The starting design is a nanobody modelled against a CopG domain DNA-binding protein from Brachyspira. Its three binding loops, CDR1 to CDR3, lie against a largely helical, acidic surface, while part of its framework meets a target loop. The structures and binding effects described here are all computed, and may be mistaken.

Target sequence: MVLELPSTLKKNIENIAKEKNISESKLIENAIIEYLEDYYDYKIILEAEERLKKGEELYSIDEVKKDLNIK

Starting nanobody: QVQLQESGGGLVQAGSSLRLACAATGSDLEIRIMGWYRQAPGKQRGMVAIISYDGITIYADSVKGRFTISRDNAKNTVYLQMNSLKPEDTATYYCHAISGTIAPSGYIQFEYWGQGTQVTVSS

The predicted pose of the binder on its target:
Amino acid sequence: MVLELPSTLKKNIENIAKEKNISESKLIENAIIEYLEDYYDYKIILEAEERLKKGEELYSIDEVKKDLNIK
Amino acid sequence: QVQLQESGGGLVQAGSSLRLACAATGSDLEIRIMGWYRQAPGKQRGMVAIISYDGITIYADSVKGRFTISRDNAKNTVYLQMNSLKPEDTATYYCHAISGTIAPSGYIQFEYWGQGTQVTVSS
Repeated sequence: MVLELPSTLKKNIENIAKEKNISESKLIENAIIEYLEDYYDYKIILEAEERLKKGEELYSIDEVKKDLNIK
Repeated sequence: QVQLQESGGGLVQAGSSLRLACAATGSDLEIRIMGWYRQAPGKQRGMVAIISYDGITIYADSVKGRFTISRDNAKNTVYLQMNSLKPEDTATYYCHAISGTIAPSGYIQFEYWGQGTQVTVSS
């Protein structure tokens, strides 16, 4: 996978990575991981809300993840 | 490993308030979703409220407008402010938490439960 980034974004990444004393690759990796974590949280919350709207009782969040293929 | 410690339960009169707290310790992974469930004698455990890492909340209809869930991500702690308590709210309240991590096999989650704290609301 090859990423092309706008110059403004590249400059901000360079500055922040230098400030944090980490590589630009590690900064980007960390940002993507955080986005993916929020994405899966949102999918779980949305499915739980849909079940509640249907009048279903929630016994745990674990039962919701089965429909989302989350292990 | 991960331990959930509840506090704040007790015996109160109807109309009173209580604040529950639950701290998660021992997790190497970020605690993503936290919540409260309750179980009254003879009933199945049911969701009271859940809150995502970034603050999205869901409440059971029976507690909307009376209960407020919140969290402190720096302390891995979830709170339940319970106002206008009714005898129907009498139950064991369990703290619940989910951690997660990105792995080559996909997103992996782990579920944790507290030991429960008793809330008893008398007439």

Numbering runs sequentially along each chain, without an antibody scheme. In CDR1, R32 forms salt bridges with target E37, D38 and D41, and I33 rests on target D41 and I44. CDR2 covers target I45, while CDR3 reaches target L36, Y40, I61 and the C-terminal tail. Mutations always refer to the nanobody, and each design is built from and compared with the best so far, called the working design.

What happens with S to A at position 52 and I to W at position 98? Predicted binding is reduced. S52 originally lies against target I45, and I98 against target I61. The variant cannot be placed reliably, so its contacts are unknown. Tryptophan may be too bulky here, but the lost serine hydroxyl could also matter.

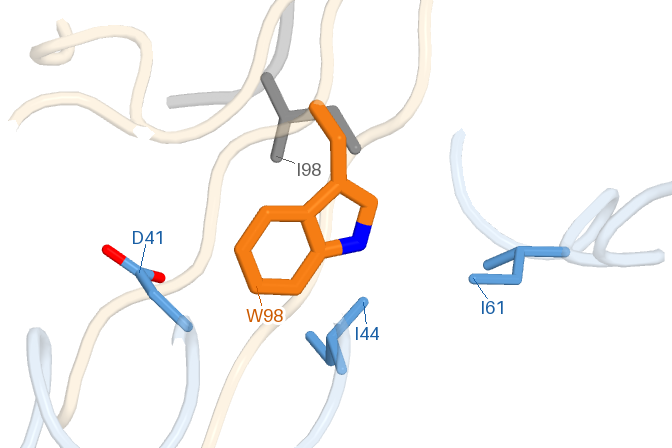
I to W at position 98 near target D41, I44 and I61, with the old side chain gray, the new one orange and target residues blue. Each close-up shows one of several predicted models, with close polar atoms joined by dashes; the text follows the consensus of the predictions, so the two can differ.

How does the nanobody fare with E to P at position 30 and R to K at position 32? It is expected to be a much weaker binder, and has no dependable pose. Proline removes a negative charge near target E37 but constrains the backbone. Lysine keeps the positive charge, yet may be unable to span target E37, D38 and D41 as arginine's broad guanidinium does.

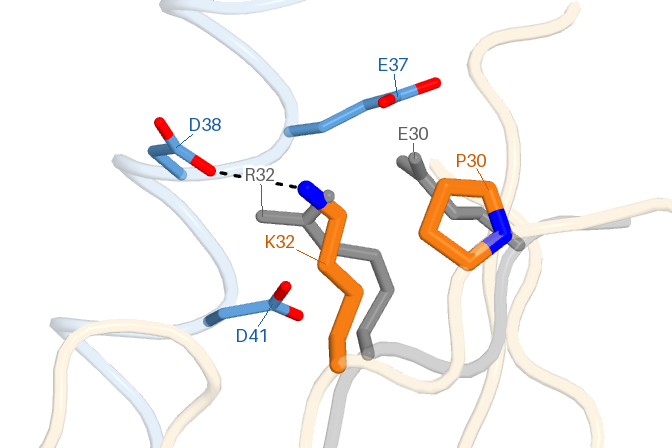
R to K at position 32 and E to P at position 30, with target E37, D38 and D41.

Consider I to V at position 98, Y to V at position 107 and E to K at position 111: what follows? The modelled interface deteriorates sharply, and the placement becomes uncertain. I98 originally touches target I61, and Y107 touches target E37, Y40 and I70. Shrinking both may cost more than replacing the like charge near target D62 can repay.

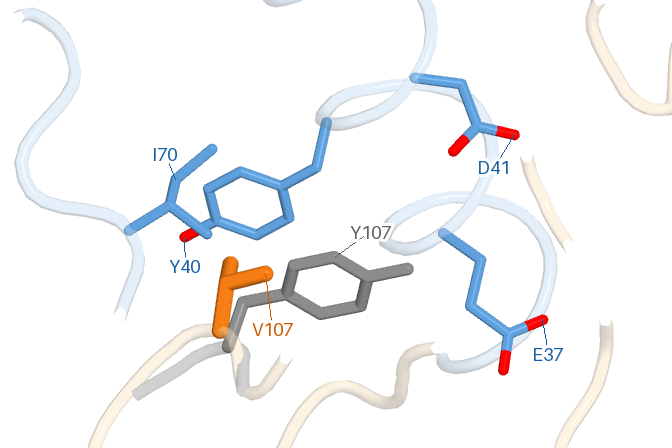
Y to V at position 107, laid onto the earlier pose, with target E37, Y40, D41 and I70.

What about Y to R at position 53, D to K at position 54 and T to S at position 57? Predicted binding is improved, and this becomes the working design. D54 faced a like charge in target D38, whereas K54 forms a salt bridge with it. Neither R53 nor S57 makes a steady contact, so the charge reversal is the likeliest cause, though it is not isolated. The gain comes despite lost framework hydrogen bonds to target L58 and Y59.

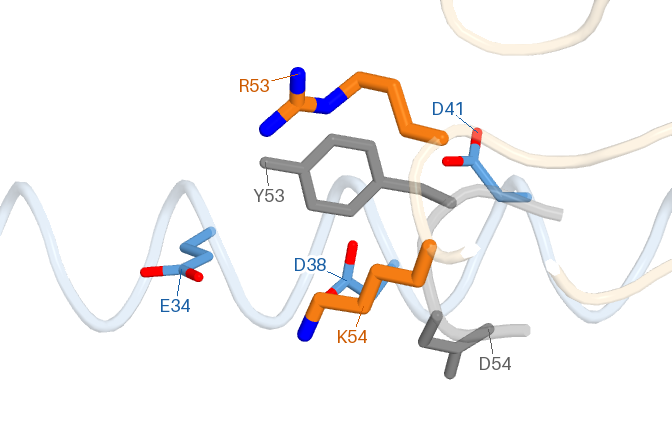
D to K at position 54 and Y to R at position 53, with target E34, D38 and D41.

Where do P to G at position 104, Y to D at position 107 and E to N at position 111 lead? The modelled interface improves, and all three mutations are carried forward. D107 keeps tyrosine's contact with target Y40 and makes backbone hydrogen bonds to target N69 and K71, although its charge sits near target D41. G104 makes no lasting contact but may let the loop relax, and N111 removes a charge close to target D62. Elsewhere, M47 regains its backbone bond to target L58, while R32 loses its salt bridges to target E37 and D38.

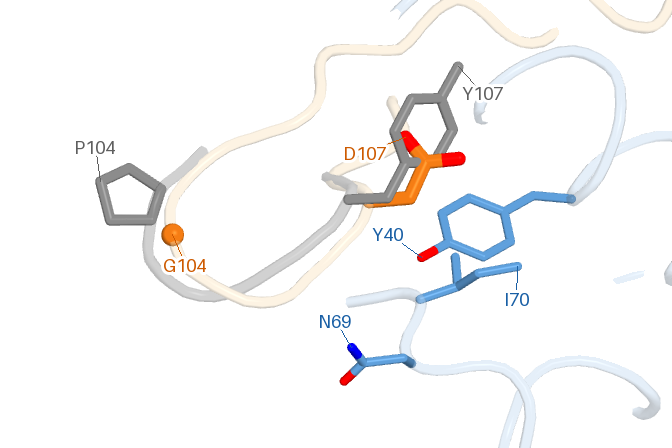
Y to D at position 107 and P to G at position 104, with the old binder laid onto the new pose beside target Y40, N69 and I70.

What is the effect of I to A at position 58 and A to L at position 103? The result is superior by the score and takes over as the working design. I58 touched target I45, A48 and E49; alanine touches only E49, and L103 has no consistent partner. However, I50 now reaches target I61, K64 pairs with target E49, and T101 hydrogen-bonds to target E37. A smaller residue at 58 may let the surrounding surface settle more favorably.

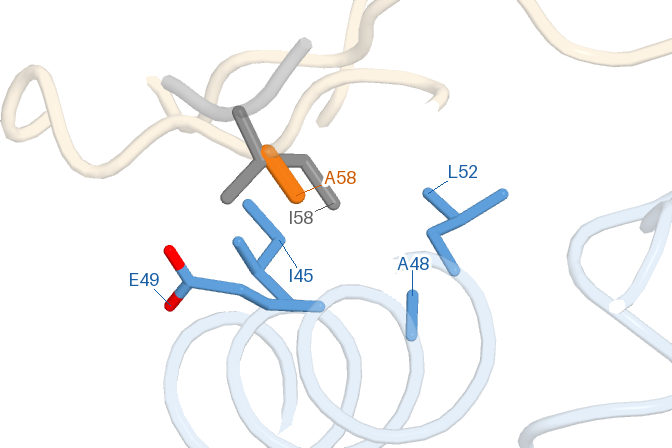
I to A at position 58, with target I45, A48, E49 and L52.

How do S to F at position 52, A to Y at position 58 and Y to W at position 59 play out? Predicted binding is greatly reduced, with no trustworthy pose. In the working design, S52 grazes target D41 and I45, A58 meets target E49, and Y59 brushes target L52. Every replacement is larger, so crowding against the helix is plausible.

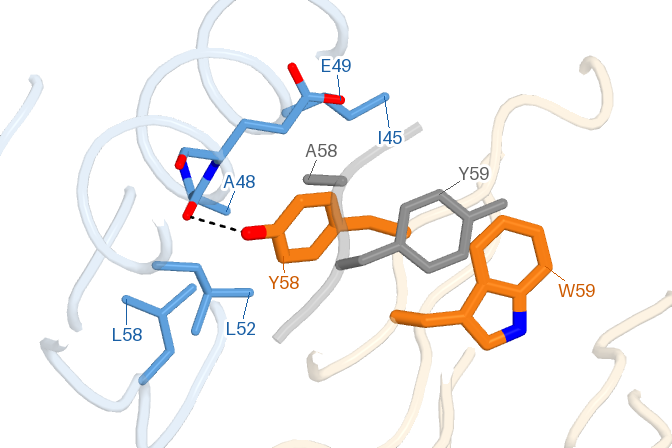
A to Y at position 58 and Y to W at position 59, with target I45, A48, E49, L52 and L58.

What comes of K to H at position 54 and S to N at position 57? Predicted binding is essentially unchanged, so the working design stays. Histidine replaces the salt bridge to target D38 with a hydrogen bond, and asparagine, like serine, only skims target I45 and E49. A neutral donor appears adequate at 54, even with the link from K64 to target E49 lost.

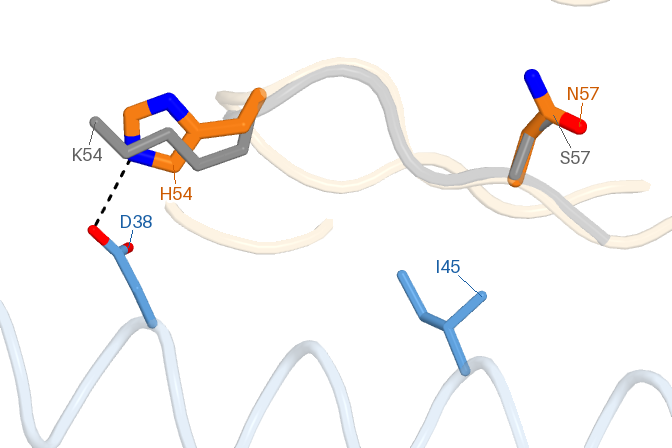
K to H at position 54 and S to N at position 57, with target D38 and I45.

Suppose the mutations are I to Y at position 33, S to I at position 57 and T to N at position 101: what then? This design is far inferior by the score and cannot be positioned with confidence. The nanobody's I33 normally nestles among target D41, I44, I45 and I61, where tyrosine may not fit. Altering T101's hydrogen bond to target E37, or enlarging the peripheral S57, could contribute too.

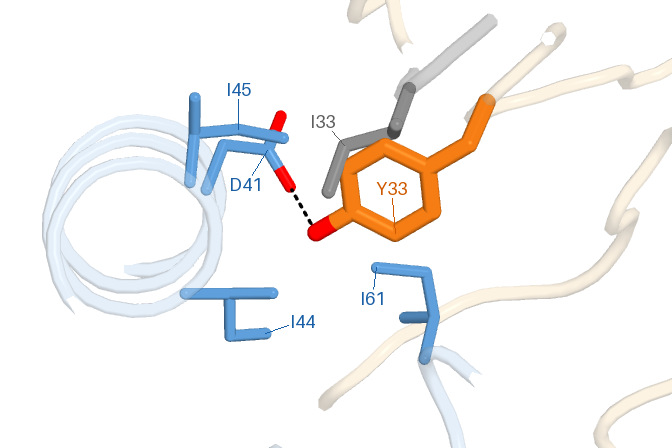
I to Y at position 33, with target D41, I44, I45 and I61.

What do I to V at position 50, I to R at position 51 and I to L at position 56 do? The modelled interface deteriorates greatly. V50 keeps target I45 but no longer reaches target I61, while L56 adds target L46 to its contacts with Y42 and I45. R51 loses isoleucine's slight touch on target I45. Position 51 usually points into a nanobody's core, so a charge there may disturb CDR2.

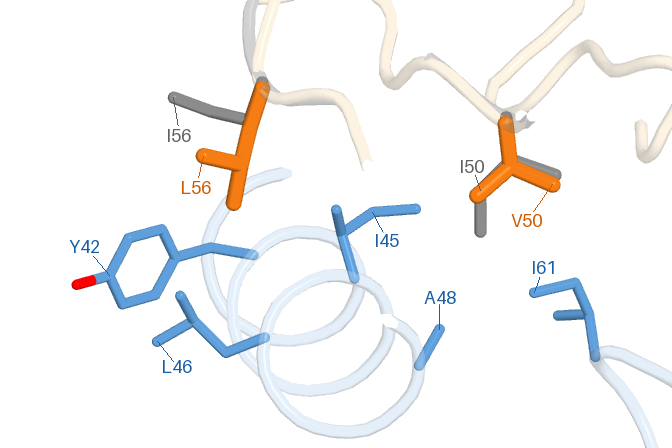
I to L at position 56 and I to V at position 50, with target Y42, I45, L46, A48 and I61.

How does the design respond to A to E at position 58, G to D at position 100 and S to P at position 105? A much weaker binder is expected, and no reliable pose emerges. A58 adjoins target E49 and G100 lies near target E37, so both new carboxylates would probably face like charges. S105 has no steady contact, but proline could reshape CDR3.

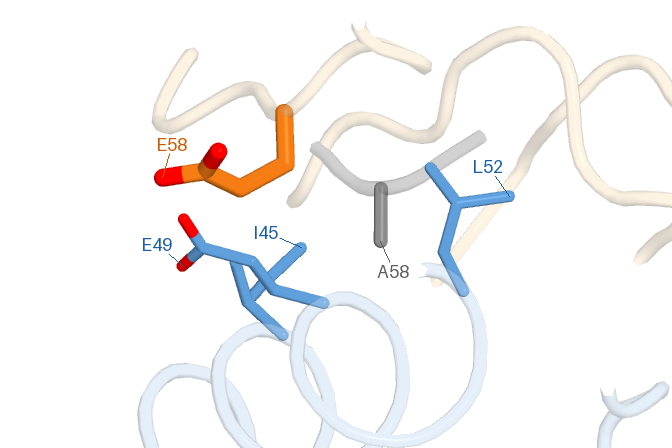
A to E at position 58, with target I45, E49 and L52.

What results from I to V at position 33 and K to A at position 54? Predicted binding is reduced. Valine retains target D41 but falls short of target I44, I45 and I61, and alanine gives up the salt bridge to target D38. Both losses are plausible causes, and this design cannot separate them.

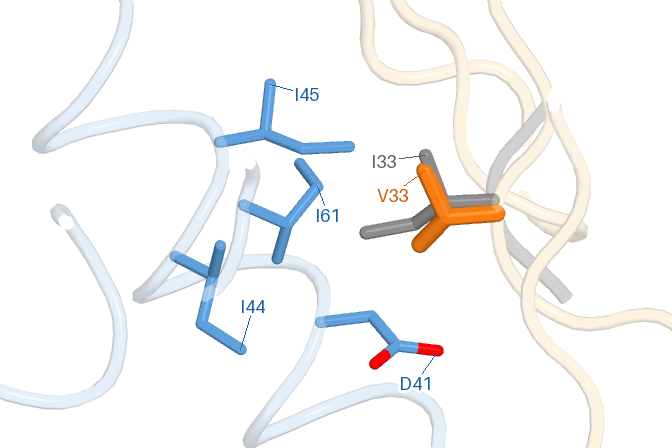
I to V at position 33, with target D41, I44, I45 and I61.

And I to V at position 33 with A to I at position 58 and G to R at position 100? This combination is far inferior by the score. R100 forms salt bridges with target E37 and D41, and I58 adds target A48, but the pose shifts. V33 misses target I45 and I61, I50 also loses target I61, and R53 loses the salt bridges it has by now formed with target E37 and D38. The new charge pairs apparently cannot offset the disrupted fit.

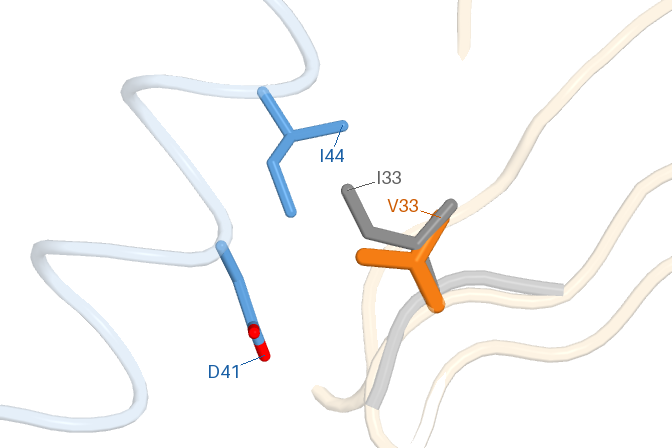
I to V at position 33, with the old binder laid onto the new pose beside target D41 and I44.

What follows from S to A at position 57, H to F at position 96 and Q to E at position 109? The nanobody is expected to be a weaker binder. F96 sits more firmly on target I61, E109 turns a hydrogen bond with target K65 into a salt bridge, and A57 stays peripheral. Yet the nanobody's I33 loses target I44 and I61, which may outweigh these gains.

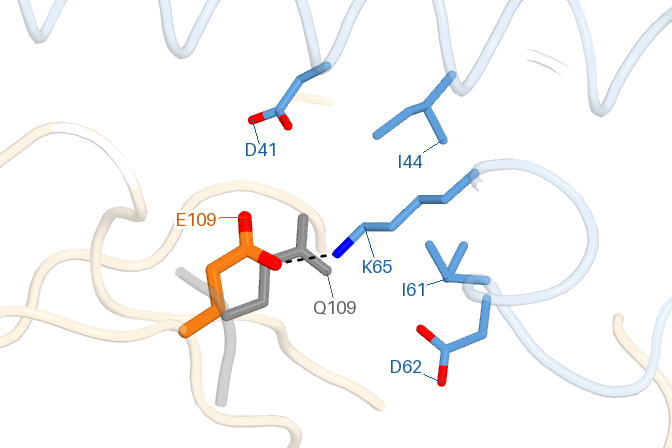
Q to E at position 109, with target D41, I44, I61, D62 and K65.

What is the outcome of K to A at position 54, S to T at position 57 and S to L at position 105? The modelled interface deteriorates. L105 gains a contact with target Y40 and T57 changes little, but A54 abandons target D38. The nanobody's I33 also slips off target I44 and I61, so the added contact seems a poor trade.

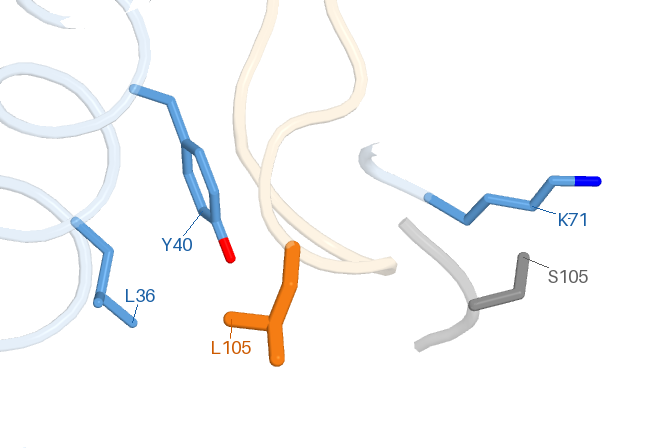
S to L at position 105, with the old binder laid onto the new pose beside target L36, Y40 and K71.

How do S to G at position 52, T to A at position 101 and D to F at position 107 compare? Predicted binding is reduced. G52 remains marginal, and A101 lacks the hydroxyl to bond with target E37. F107 keeps target Y40 and removes the like charge near target D41, but loses the backbone-mediated bonds to target K65 and K71. The missing hydrogen bonds offer a reasonable explanation.

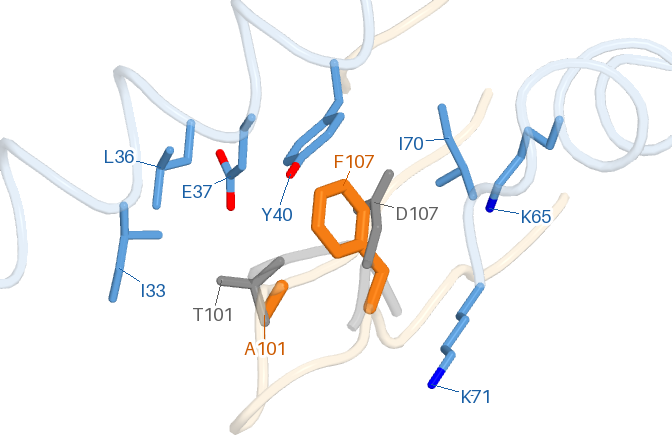
D to F at position 107 and T to A at position 101, with target L36, E37, Y40, K65, I70 and K71.

What about Y to F at position 59 and D to E at position 107? The score is about level, and the working design is retained. F59 brushes target L52 just as tyrosine does. E107 gives up aspartate's contacts with target Y40 and K71 but forms a salt bridge with target K65, apparently an even exchange.

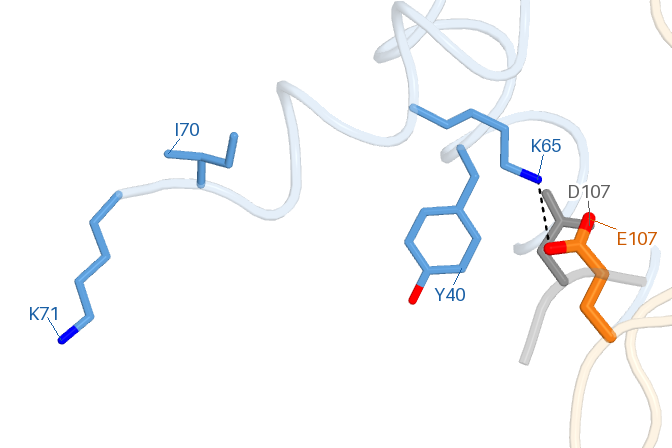
D to E at position 107, with target Y40, K65, I70 and K71.

What happens with K to G at position 54, A to V at position 58 and D to R at position 107? Predicted binding is greatly reduced. G54 loses target D38, V58 adds target I45 and L52, and R107 leaves target Y40 and K65 while bonding to the backbone of target K71. Meanwhile, the nanobody's I33 loses target I45 and I61, and I50 loses target I61, suggesting that the hydrophobic center has loosened.

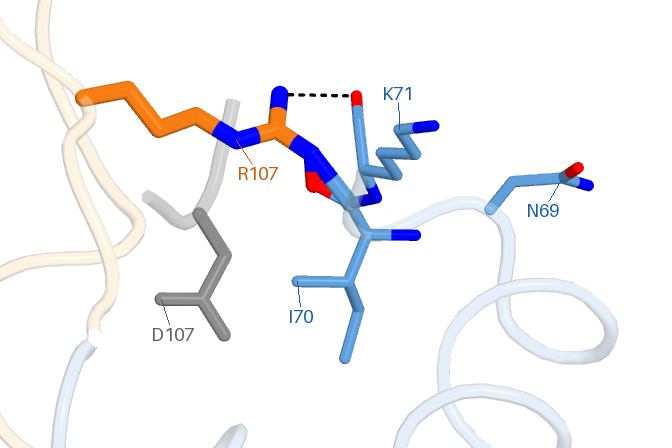
D to R at position 107, with the old binder laid onto the new pose beside target N69, I70 and K71.

The best design overall is the one completed by I to A at position 58 and A to L at position 103. It also carries R53, K54, S57, G104, D107 and N111. It is far superior to the start by the score, and its interface is predicted with confidence.

Final nanobody: QVQLQESGGGLVQAGSSLRLACAATGSDLEIRIMGWYRQAPGKQRGMVAIISRKGISAYADSVKGRFTISRDNAKNTVYLQMNSLKPEDTATYYCHAISGTILGSGDIQFNYWGQGTQVTVSS

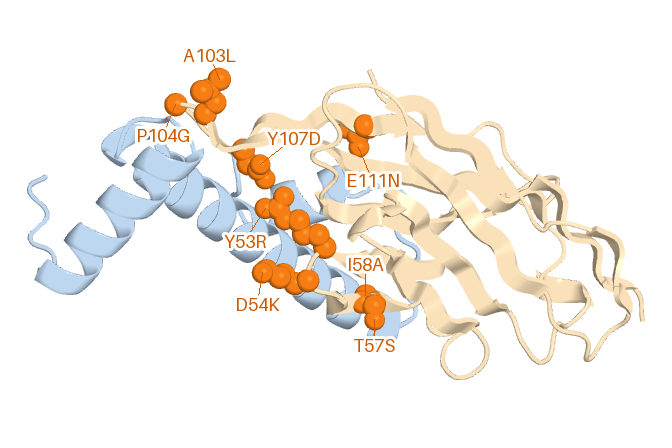
The final complex, with the target pale blue, the nanobody pale orange and side chains that differ from the start as orange spheres.

Because the mutations come in groups, the lessons for single positions are inferences. The predictions favor a close aliphatic fit over target I44, I45 and I61, supplied by the nanobody's I33, I50, I56 and I98, with I102 covering target L36 and Y40. Around that center, acidic target E37, D38 and D41 suit positive charges and hydrogen-bond donors: R32, R53, T101, and lysine or histidine at 54. Position 58 does best as alanine, with framework K64 pairing with target E49 and M47 bonding to the backbone of target L58. Near target K65 and the tail, either acidic residue serves at 107, alongside Q109.

The predictions disfavor designs that resize I33, enlarge A58, strip the polar group from 54 or bring new acids toward target E37 and E49. Above all, they argue against gaining a peripheral contact or salt bridge at the expense of the hydrophobic center.